Changes to a minibinder against actin-related protein 2/3 complex subunit 3

A tryptophan, set in a helix beside a lysine and a second tryptophan, is the most distinctive residue of this site on actin-related protein 2/3 complex subunit 3 from placental mammals. The binder is a 65-residue minibinder with three helices. All structures here are computed models, and every effect on binding is a prediction drawn from them, with nothing measured.

Target sequence: MPAYHSSLMDPDTKLIGNMALLPIRSQFKGPAPRETKDTDIVDEAIYYFKANVFFKNYEIKNEADRTLIYITLYISECLKKLQKCNSKSQGEKEMYTLGITNFPIPGEPGFPLNAIYAKPANKQEDEVMRAYLQQLRQETGLRLCEKVFDPQNDKPSKWWTCFVKRQFMNKSLSGPGQ

Starting binder sequence: ETLQEVFMKIFGLSEREVVLAQVLILFFDDLYEAERSGDKEREKELEKELQKAMKKADKEWRAAQ

The predicted pose of the binder on its target:
Amino acid sequence: MPAYHSSLMDPDTKLIGNMALLPIRSQFKGPAPRETKDTDIVDEAIYYFKANVFFKNYEIKNEADRTLIYITLYISECLKKLQKCNSKSQGEKEMYTLGITNFPIPGEPGFPLNAIYAKPANKQEDEVMRAYLQQLRQETGLRLCEKVFDPQNDKPSKWWTCFVKRQFMNKSLSGPGQ
Amino acid sequence: ETLQEVFMKIFGLSEREVVLAQVLILFFDDLYEAERSGDKEREKELEKELQKAMKKADKEWRAAQ
């Protein structure tokens, strides 16, 4: 399956470090421009997650891909929490807490991809980057709860959680020759 | 460090487990559709093909070590 790249970069897109500061449709306050289109970078990251998350040799095409990858990293952390939830309501509470967690930003110890992301150029850019990444996390967590929880039983769907549990359809991913 | 290696760490997966997960992902759309439509015969067929594909991928991964 081919890897998917963001289609949202354009000549007028602003950058923070080497990430694109892309518009989003958001309920949360932050520095993201308002998106008027039907699809934003959060939608792309959610739609492409399963194709991209384990893709071998992913090559970054532009700064929008870095924003896409950041959200992909965050979706992975969300799924680790959500697979333990017993209801969508519980999931929403967990995602609220996770979204406002003080994760490291590019340039700081603990950020997993410092080799391919640029740190903010100054204190103003640092503040904007932190706020933008938090806004992305808050929006992603909210939307992910709508996708992950099965409306019939209010539990996390196996189509999202199987990688965290290392199982699918009673087959272990950890065992020999599943 | 590659992106795949970062995600392996996040999920606690070995390289072998990632290879098997990639095979599983190829079957997701078909399995989802079979389950939604209630086509039990198709679902069983897909599960057998998935097991065969995972065994093949595991064998090829082991041979490449």

At the start, the binder's first helix lies against target residues including Phe54, Leu73 and Leu113. Its second helix runs from the target's Phe54 past Phe163 to that tryptophan, Trp159, and its third touches the target's Met169. Each round changes the working design, the best so far, and is compared with it. The changed residues are always the binder's.

Round 1. Gln22 to Leu with Leu31 to Ile is predicted to be severely damaging, and both are dropped. In helix 2, Gln22 hydrogen-bonds to the backbone of the target's Phe54, while Leu31 rests against its Trp159, Phe168 and Met169. A leucine side chain cannot make that bond, and isoleucine branches closer to the backbone. The variant cannot be placed reliably on the target, so its contacts are unknown and neither change can be singled out.

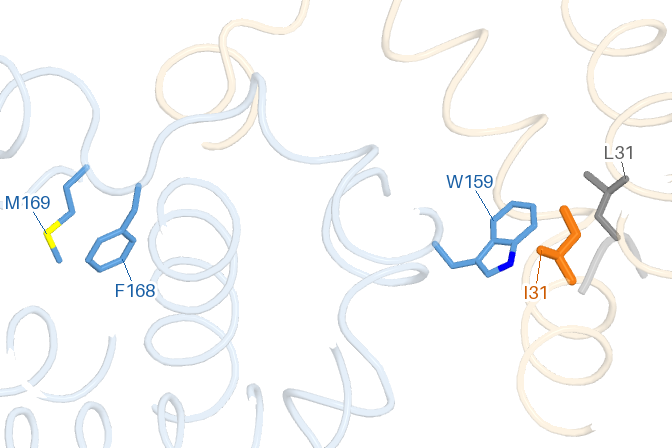
Leu31 to Ile, with the old side chain in gray, the new one in orange, and the target's Trp159, Phe168 and Met169 in blue. In every panel, a dashed line is a polar contact in that particular model; a bond that most other predictions lack is treated as absent in the text.

Round 2. Arg16 to Ile is predicted to be harmless, with no gain, and is not kept. Arg16, early in helix 2, only grazes the target's tail from Leu173 to Gly177, and isoleucine makes no lasting contact. The position appears to contribute little.

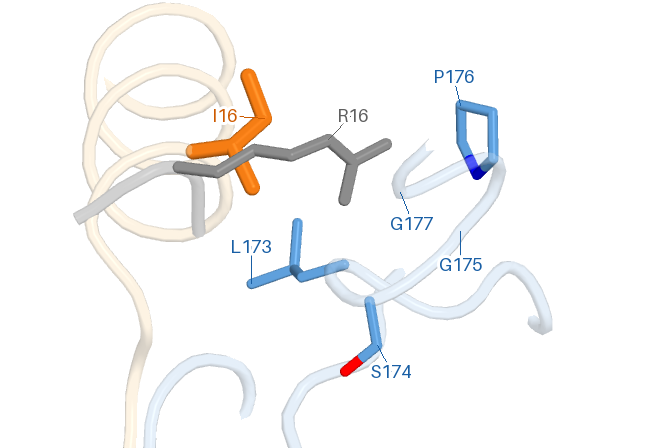
Arg16 to Ile beside target residues Leu173 to Gly177.

Round 3. Glu17 to Tyr with Leu31 to Lys scores below the working design, which stands. Glu17 in helix 2 forms a salt bridge with the target's Arg166 and a hydrogen bond with its Ser174. Tyrosine removes the negative charge, and lysine brings a charge to the hydrophobic patch around the target's Trp159. Either could be costly, but the modeled placement is too uncertain to tell.

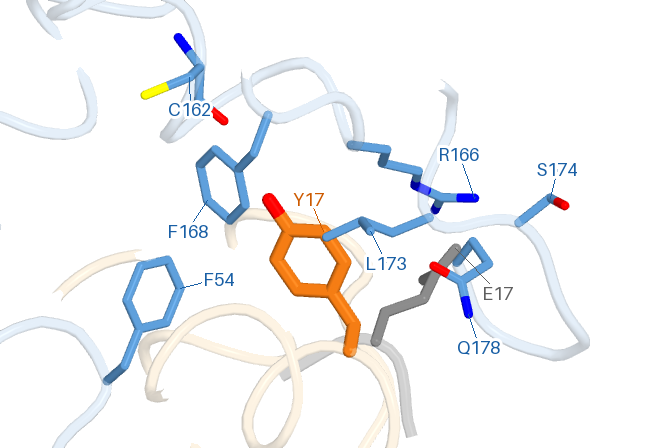
Glu17 to Tyr near the target's Arg166, Leu173 and Ser174.

Round 4. Gln51 to Met is predicted to be advantageous and enters the working design. Gln51 in helix 3 brushes the target's Lys171 and Gln178, whereas methionine settles against its Lys171 and Ser172. The binder also shifts, bringing its Leu24 onto the target's Trp159 and Cys162 while some other contacts lapse. The benefit may come from this reseating as much as from the more hydrophobic side chain.

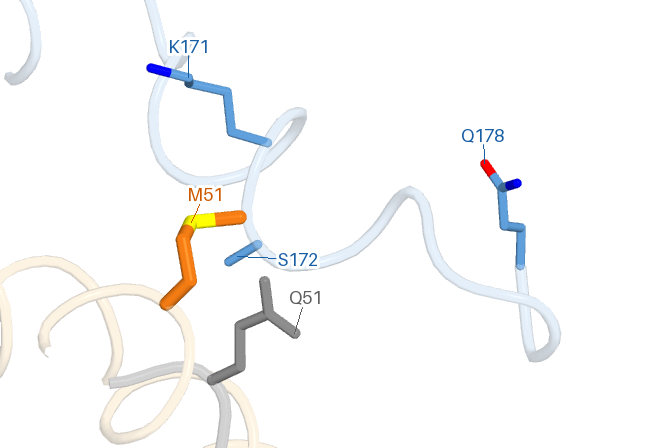
Gln51 to Met with the target's Lys171, Ser172 and Gln178.

Round 5. Ser37 to Ala scores level with the working design and is set aside. Neither residue, late in helix 2, holds a contact with the target. The binder's Arg36 gains a hydrogen bond to the backbone of the target's Phe149, with no net predicted benefit.

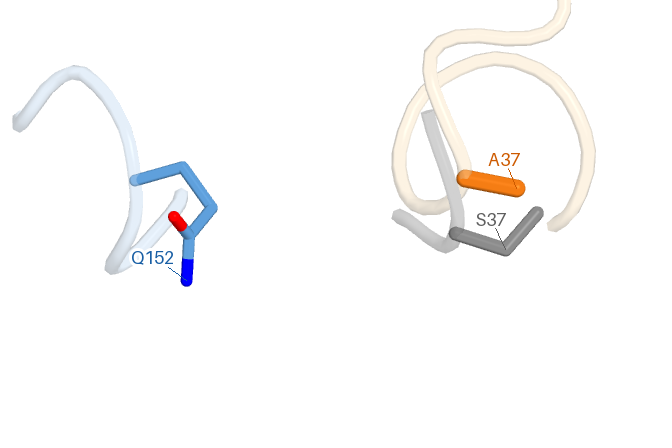
Ser37 to Ala near the target's Gln152.

Round 6. Ala21 to Met is favored by the calculation and is carried forward. Ala21 in helix 2 touches the target's Phe54 and Phe168; methionine keeps Phe54 and reaches Phe163 and Met169. The target's Phe168 loses the binder's Leu24 but gains its Leu50 and Met51. A long, flexible, nonpolar side chain probably fills space among these aromatic rings that alanine leaves open.

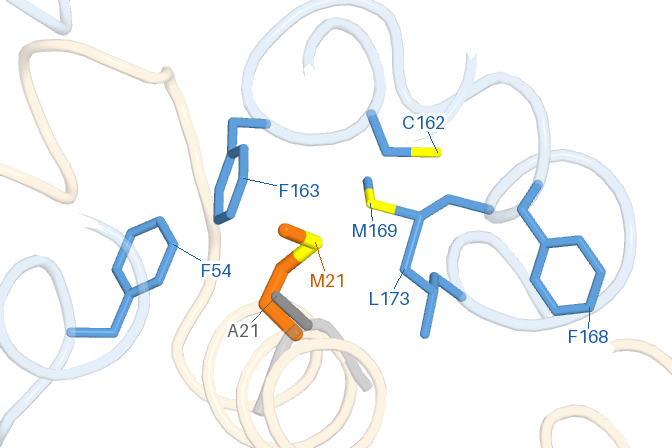
Ala21 to Met among the target's Phe54, Phe163, Phe168 and Met169.

Round 7. Glu35 to Trp is predicted to be very harmful, so glutamate stays. In the current pose, Glu35 in helix 2 hydrogen-bonds to the target's Ser157 and to the backbone of its Lys158. Tryptophan lies against the target's Asp150, Ser157 and Trp159 but makes neither bond. Extra surface apparently cannot replace these polar contacts.

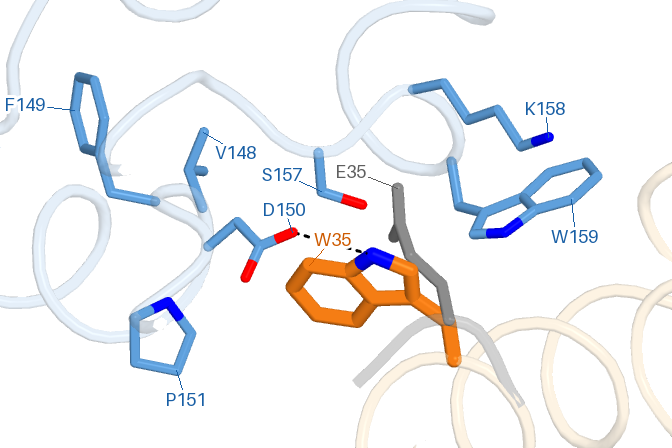
Glu35 to Trp with the target's Asp150, Ser157, Lys158 and Trp159.

Round 8. Phe28 to Ile scores far below the working design and is discarded. From the middle of helix 2, Phe28 contacts the target's Lys50, Trp159, Trp160 and Phe163. Isoleucine no longer reaches Trp160, and the binder's Glu35 loses its backbone bond to the target's Lys158 and sits near the like-charged Asp150. The broad ring probably both fills this aromatic pocket and holds its neighbors in position.

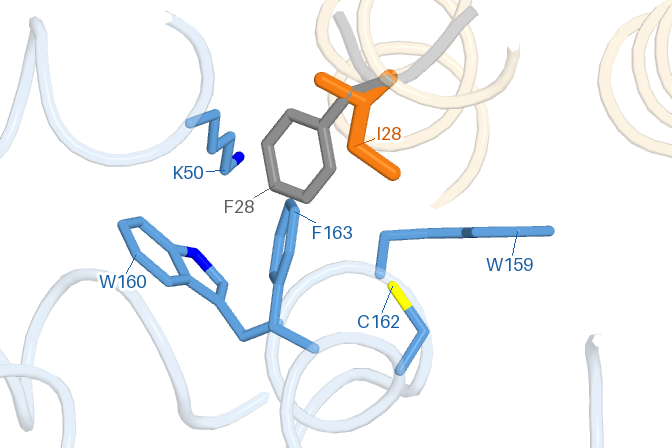
Phe28 to Ile with the target's Lys50, Trp159, Trp160 and Phe163.

Round 9. Glu35 to Gln is disfavored by the calculation and is not adopted. Glutamine keeps the hydrogen bond to the target's Ser157 but loses the one to the backbone of Lys158. Its penalty is smaller than that of tryptophan, which loses both. Since glutamine is close to glutamate in shape, the carboxylate itself seems to matter, perhaps because both its oxygens can accept hydrogen bonds.

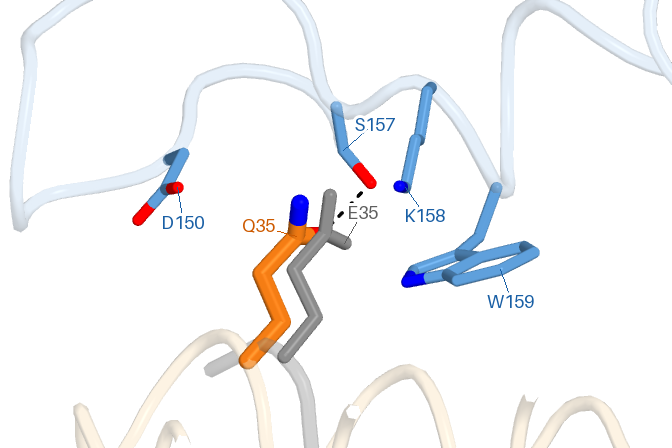
Glu35 to Gln with the target's Asp150, Ser157, Lys158 and Trp159.

Round 10. Phe11 to Leu with Met54 to Ile is predicted to be helpful, and both join the working design. At the end of helix 1, Leu11 keeps contact with the target's Phe54 and Ser76 but gives up Val53, Phe163 and Val164, and its backbone bonds to the target's Lys165 in place of Arg166. The binder's Ile10 now lies against the target's Ser76 and Glu77. In helix 3, Ile54 touches the target's Phe168 as methionine does. The smaller leucine may let helix 1 sit more closely, but the credit belongs to the pair.

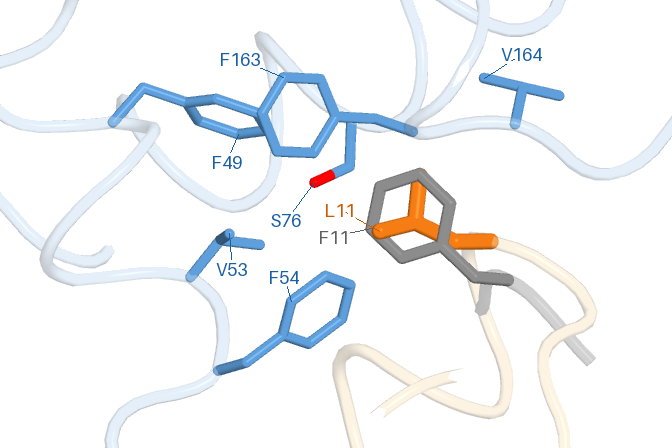
Phe11 to Leu with the target's Val53, Phe54, Ser76, Phe163 and Val164.

Round 11. Ser14 to Asn is predicted to be tolerated, without improvement, and serine is retained. The position lies in the loop between helices 1 and 2, and neither small polar side chain engages the target steadily.

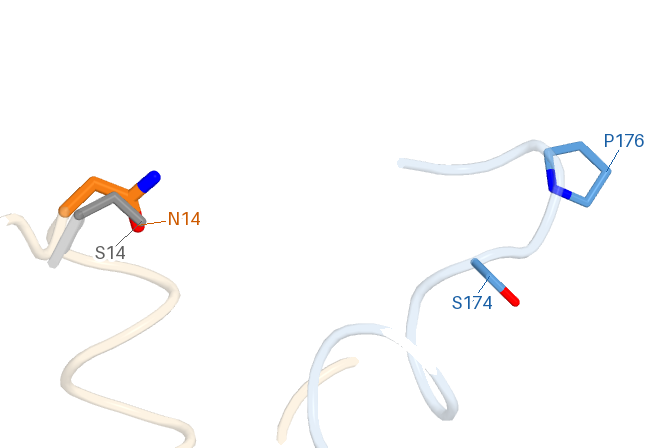
Ser14 to Asn near the target's Ser174 and Pro176.

Round 12. Gln4 to Glu with Val6 to Ile, both in helix 1, is predicted to be damaging and is left out. Gln4 hydrogen-bonds to the backbone of the target's Phe54, while glutamate only touches its Lys56. Ile6 keeps the target's Leu113 but loses Pro112, and the binder's Ile10 and Leu11 come away from the target's Ser76. Glutamate's inability to donate a hydrogen bond to a backbone carbonyl is a plausible cause, though the two changes are not separated.

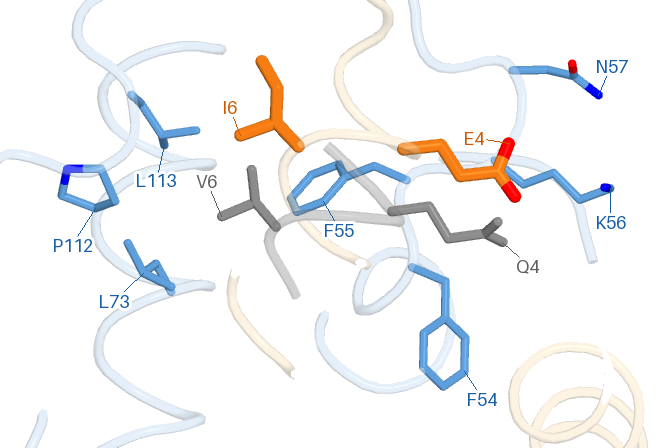
Gln4 to Glu and Val6 to Ile with the target's Phe54, Lys56, Pro112 and Leu113.

Round 13. Gln22 to Arg with Leu31 to Ala scores below the working design, and neither is kept. Arginine preserves the hydrogen bond to the backbone of the target's Phe54. Alanine still touches the target's Trp159, though it offers the ring much less surface than leucine. The binder's Glu35 also ends up near the target's negatively charged Asp150. This round alone does not show which change is responsible.

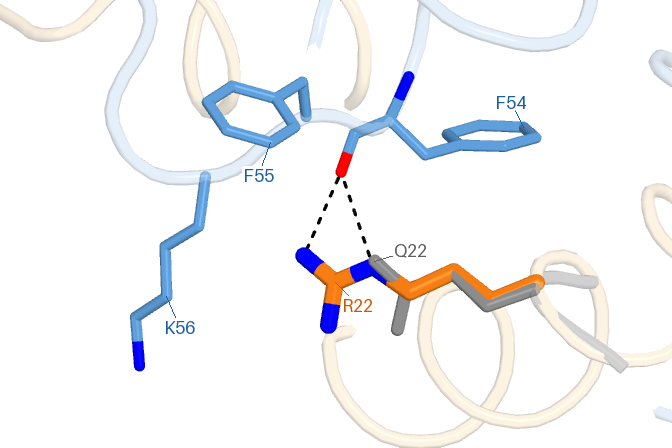
Gln22 to Arg with the target's Phe54, Phe55 and Lys56.

Round 14. Leu50 to Phe is predicted to be harmful, and leucine remains. Leu50 in helix 3 lightly touches the target's Trp159, and phenylalanine only skims its Phe168, Met169 and Leu173. Meanwhile the binder's Leu24 and Glu43 lose their packing against the target's Trp159. The larger ring seems to disturb nearby contacts without finding a pocket of its own.

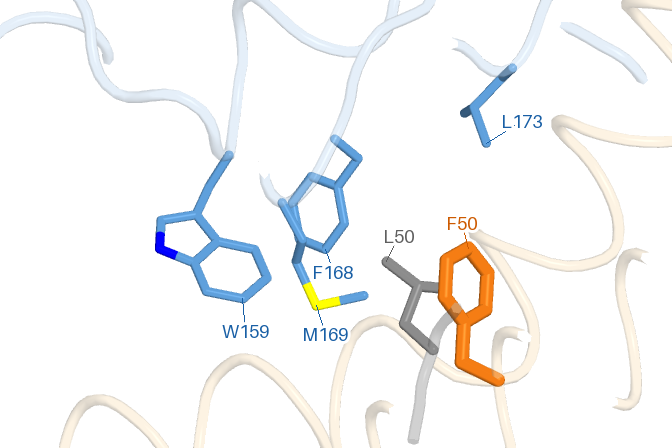
Leu50 to Phe with the target's Trp159, Phe168, Met169 and Leu173.

Round 15. Ser14 to Asn with Gln22 to Arg is neither favored nor disfavored by the calculation, so the working design is unchanged. Asn14 again stays clear of the target. Arg22 maintains the bond to the backbone of the target's Phe54, although the binder's Gln4 loses its own. Arginine thus appears acceptable here, which points to Leu31 to Ala as the likelier cause of the loss in round 13.

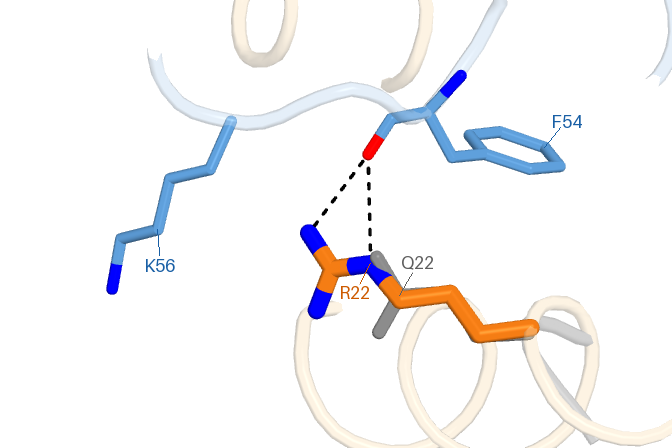
Gln22 to Arg with the target's Phe54 and Lys56.

Round 16. Glu43 to Gln is predicted to be damaging and is not carried forward. Glu43 in helix 3 rests against the target's Trp159 and hydrogen-bonds to it, whereas glutamine holds no contact. The binder's Leu24 also leaves the target's Trp159, and its Phe28 leaves Trp160. The carboxylate, a stronger acceptor for an indole NH than an amide is, may help secure this end of the interface.

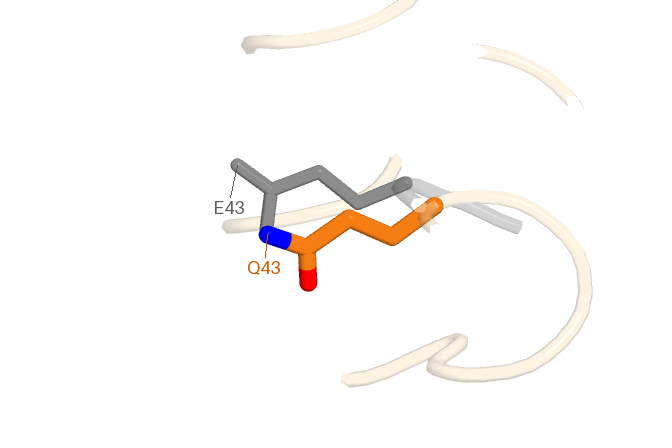
Glu43 to Gln, with the old binder laid onto the new pose and no target residue near enough to draw.

Round 17. Ser14 to Asn with Glu35 to Arg is strongly disfavored by the calculation, and both are dropped. Asn14 makes no steady contact and is neutral alone, so arginine is the probable cause. It loses the hydrogen bonds to the target's Ser157 and Lys158 and merely grazes Trp159. A positive hydrogen-bond donor is presumably ill suited to a spot that takes an acceptor, next to a target lysine.

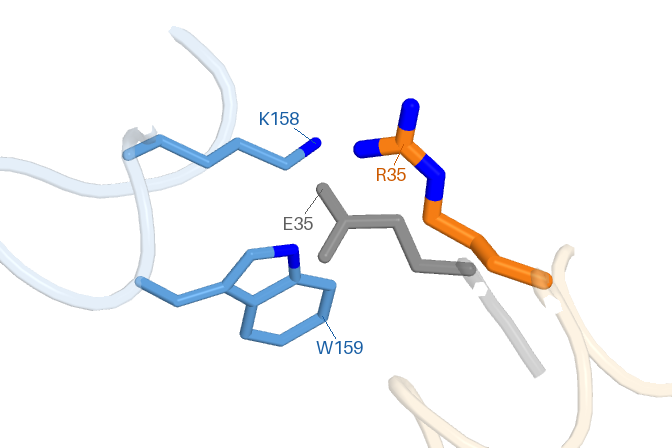
Glu35 to Arg near the target's Lys158 and Trp159, with the old binder laid onto the new pose.

Round 18. Arg36 to Glu with Glu47 to Arg scores below the working design and is not adopted. Arg36 in helix 2 hydrogen-bonds to the backbone of the target's Glu146 and Lys147, while glutamate makes no lasting contact. Glu47 in helix 3 forms a salt bridge with the target's Lys158 and touches Trp159; arginine lies against the target's Met169 instead. Each charge reversal removes a polar link, and their shares of the loss are unknown.

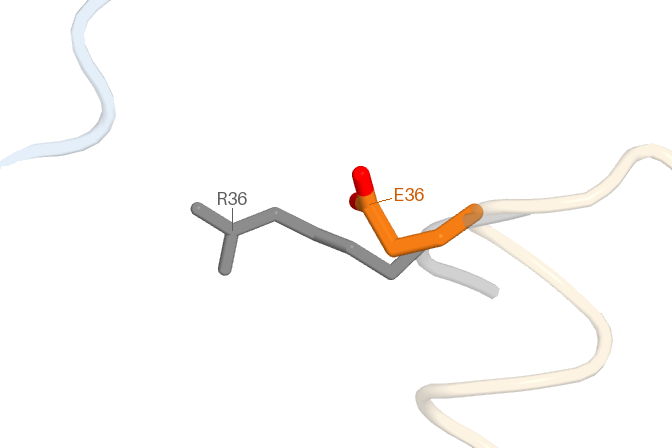
Arg36 to Glu, with the old binder laid onto the new pose and no target residue close enough to show.

The best design is the one reached in round 10, combining Gln51 to Met, Ala21 to Met, Phe11 to Leu and Met54 to Ile. It scores far above the start, and its interface is predicted with confidence.

Final binder sequence: ETLQEVFMKILGLSEREVVLMQVLILFFDDLYEAERSGDKEREKELEKELMKAIKKADKEWRAAQ

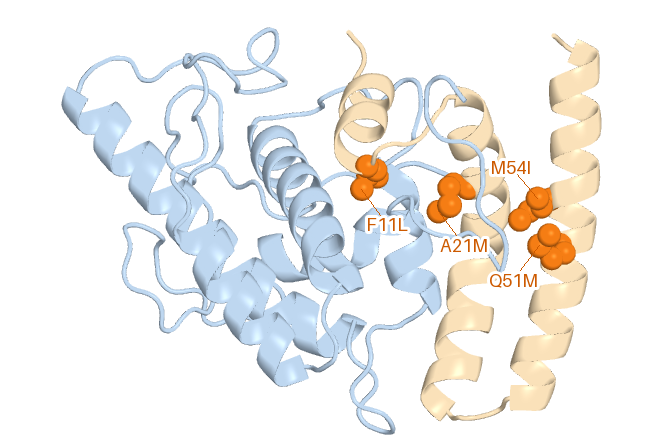
The final complex, with the target in pale blue, the binder in pale orange, and the side chains that differ from the start as orange spheres.

The predictions favor a binder that covers the target's aromatic residues with well-fitted nonpolar side chains. Helix 2 carries much of this, with a long, flexible methionine at 21 against the target's Phe54 and Phe163, an aromatic ring at 28 against its Trp159 and Trp160, and leucines at 24 and 31 on Trp159. In helix 1, Leu3, Val6 and Phe7 supply further hydrophobic contact, although only Val6 is varied. Leu11 and Ile54 are favored as a pair. Methionine is preferred at 51, though it has no steady target contact in the final model.

Around this core, the predictions favor specific polar partners. These are glutamate at binder position 35 for the target's Ser157 and Lys158 backbone, and glutamate at 43 for its Trp159. Less certainly, because they change only in pairs, they include arginine at 36, glutamate at 17 and 47, and hydrogen-bond donors at 4 and 22 for the backbone of the target's Phe54. Binder positions 14, 16 and 37 tolerate the substitutions tried. The calculations argue against neutralizing Glu35 or Glu43, making position 35 bulky or positive, replacing the ring at 28 with a smaller branched side chain, enlarging Leu50 and, probably, shrinking Leu31.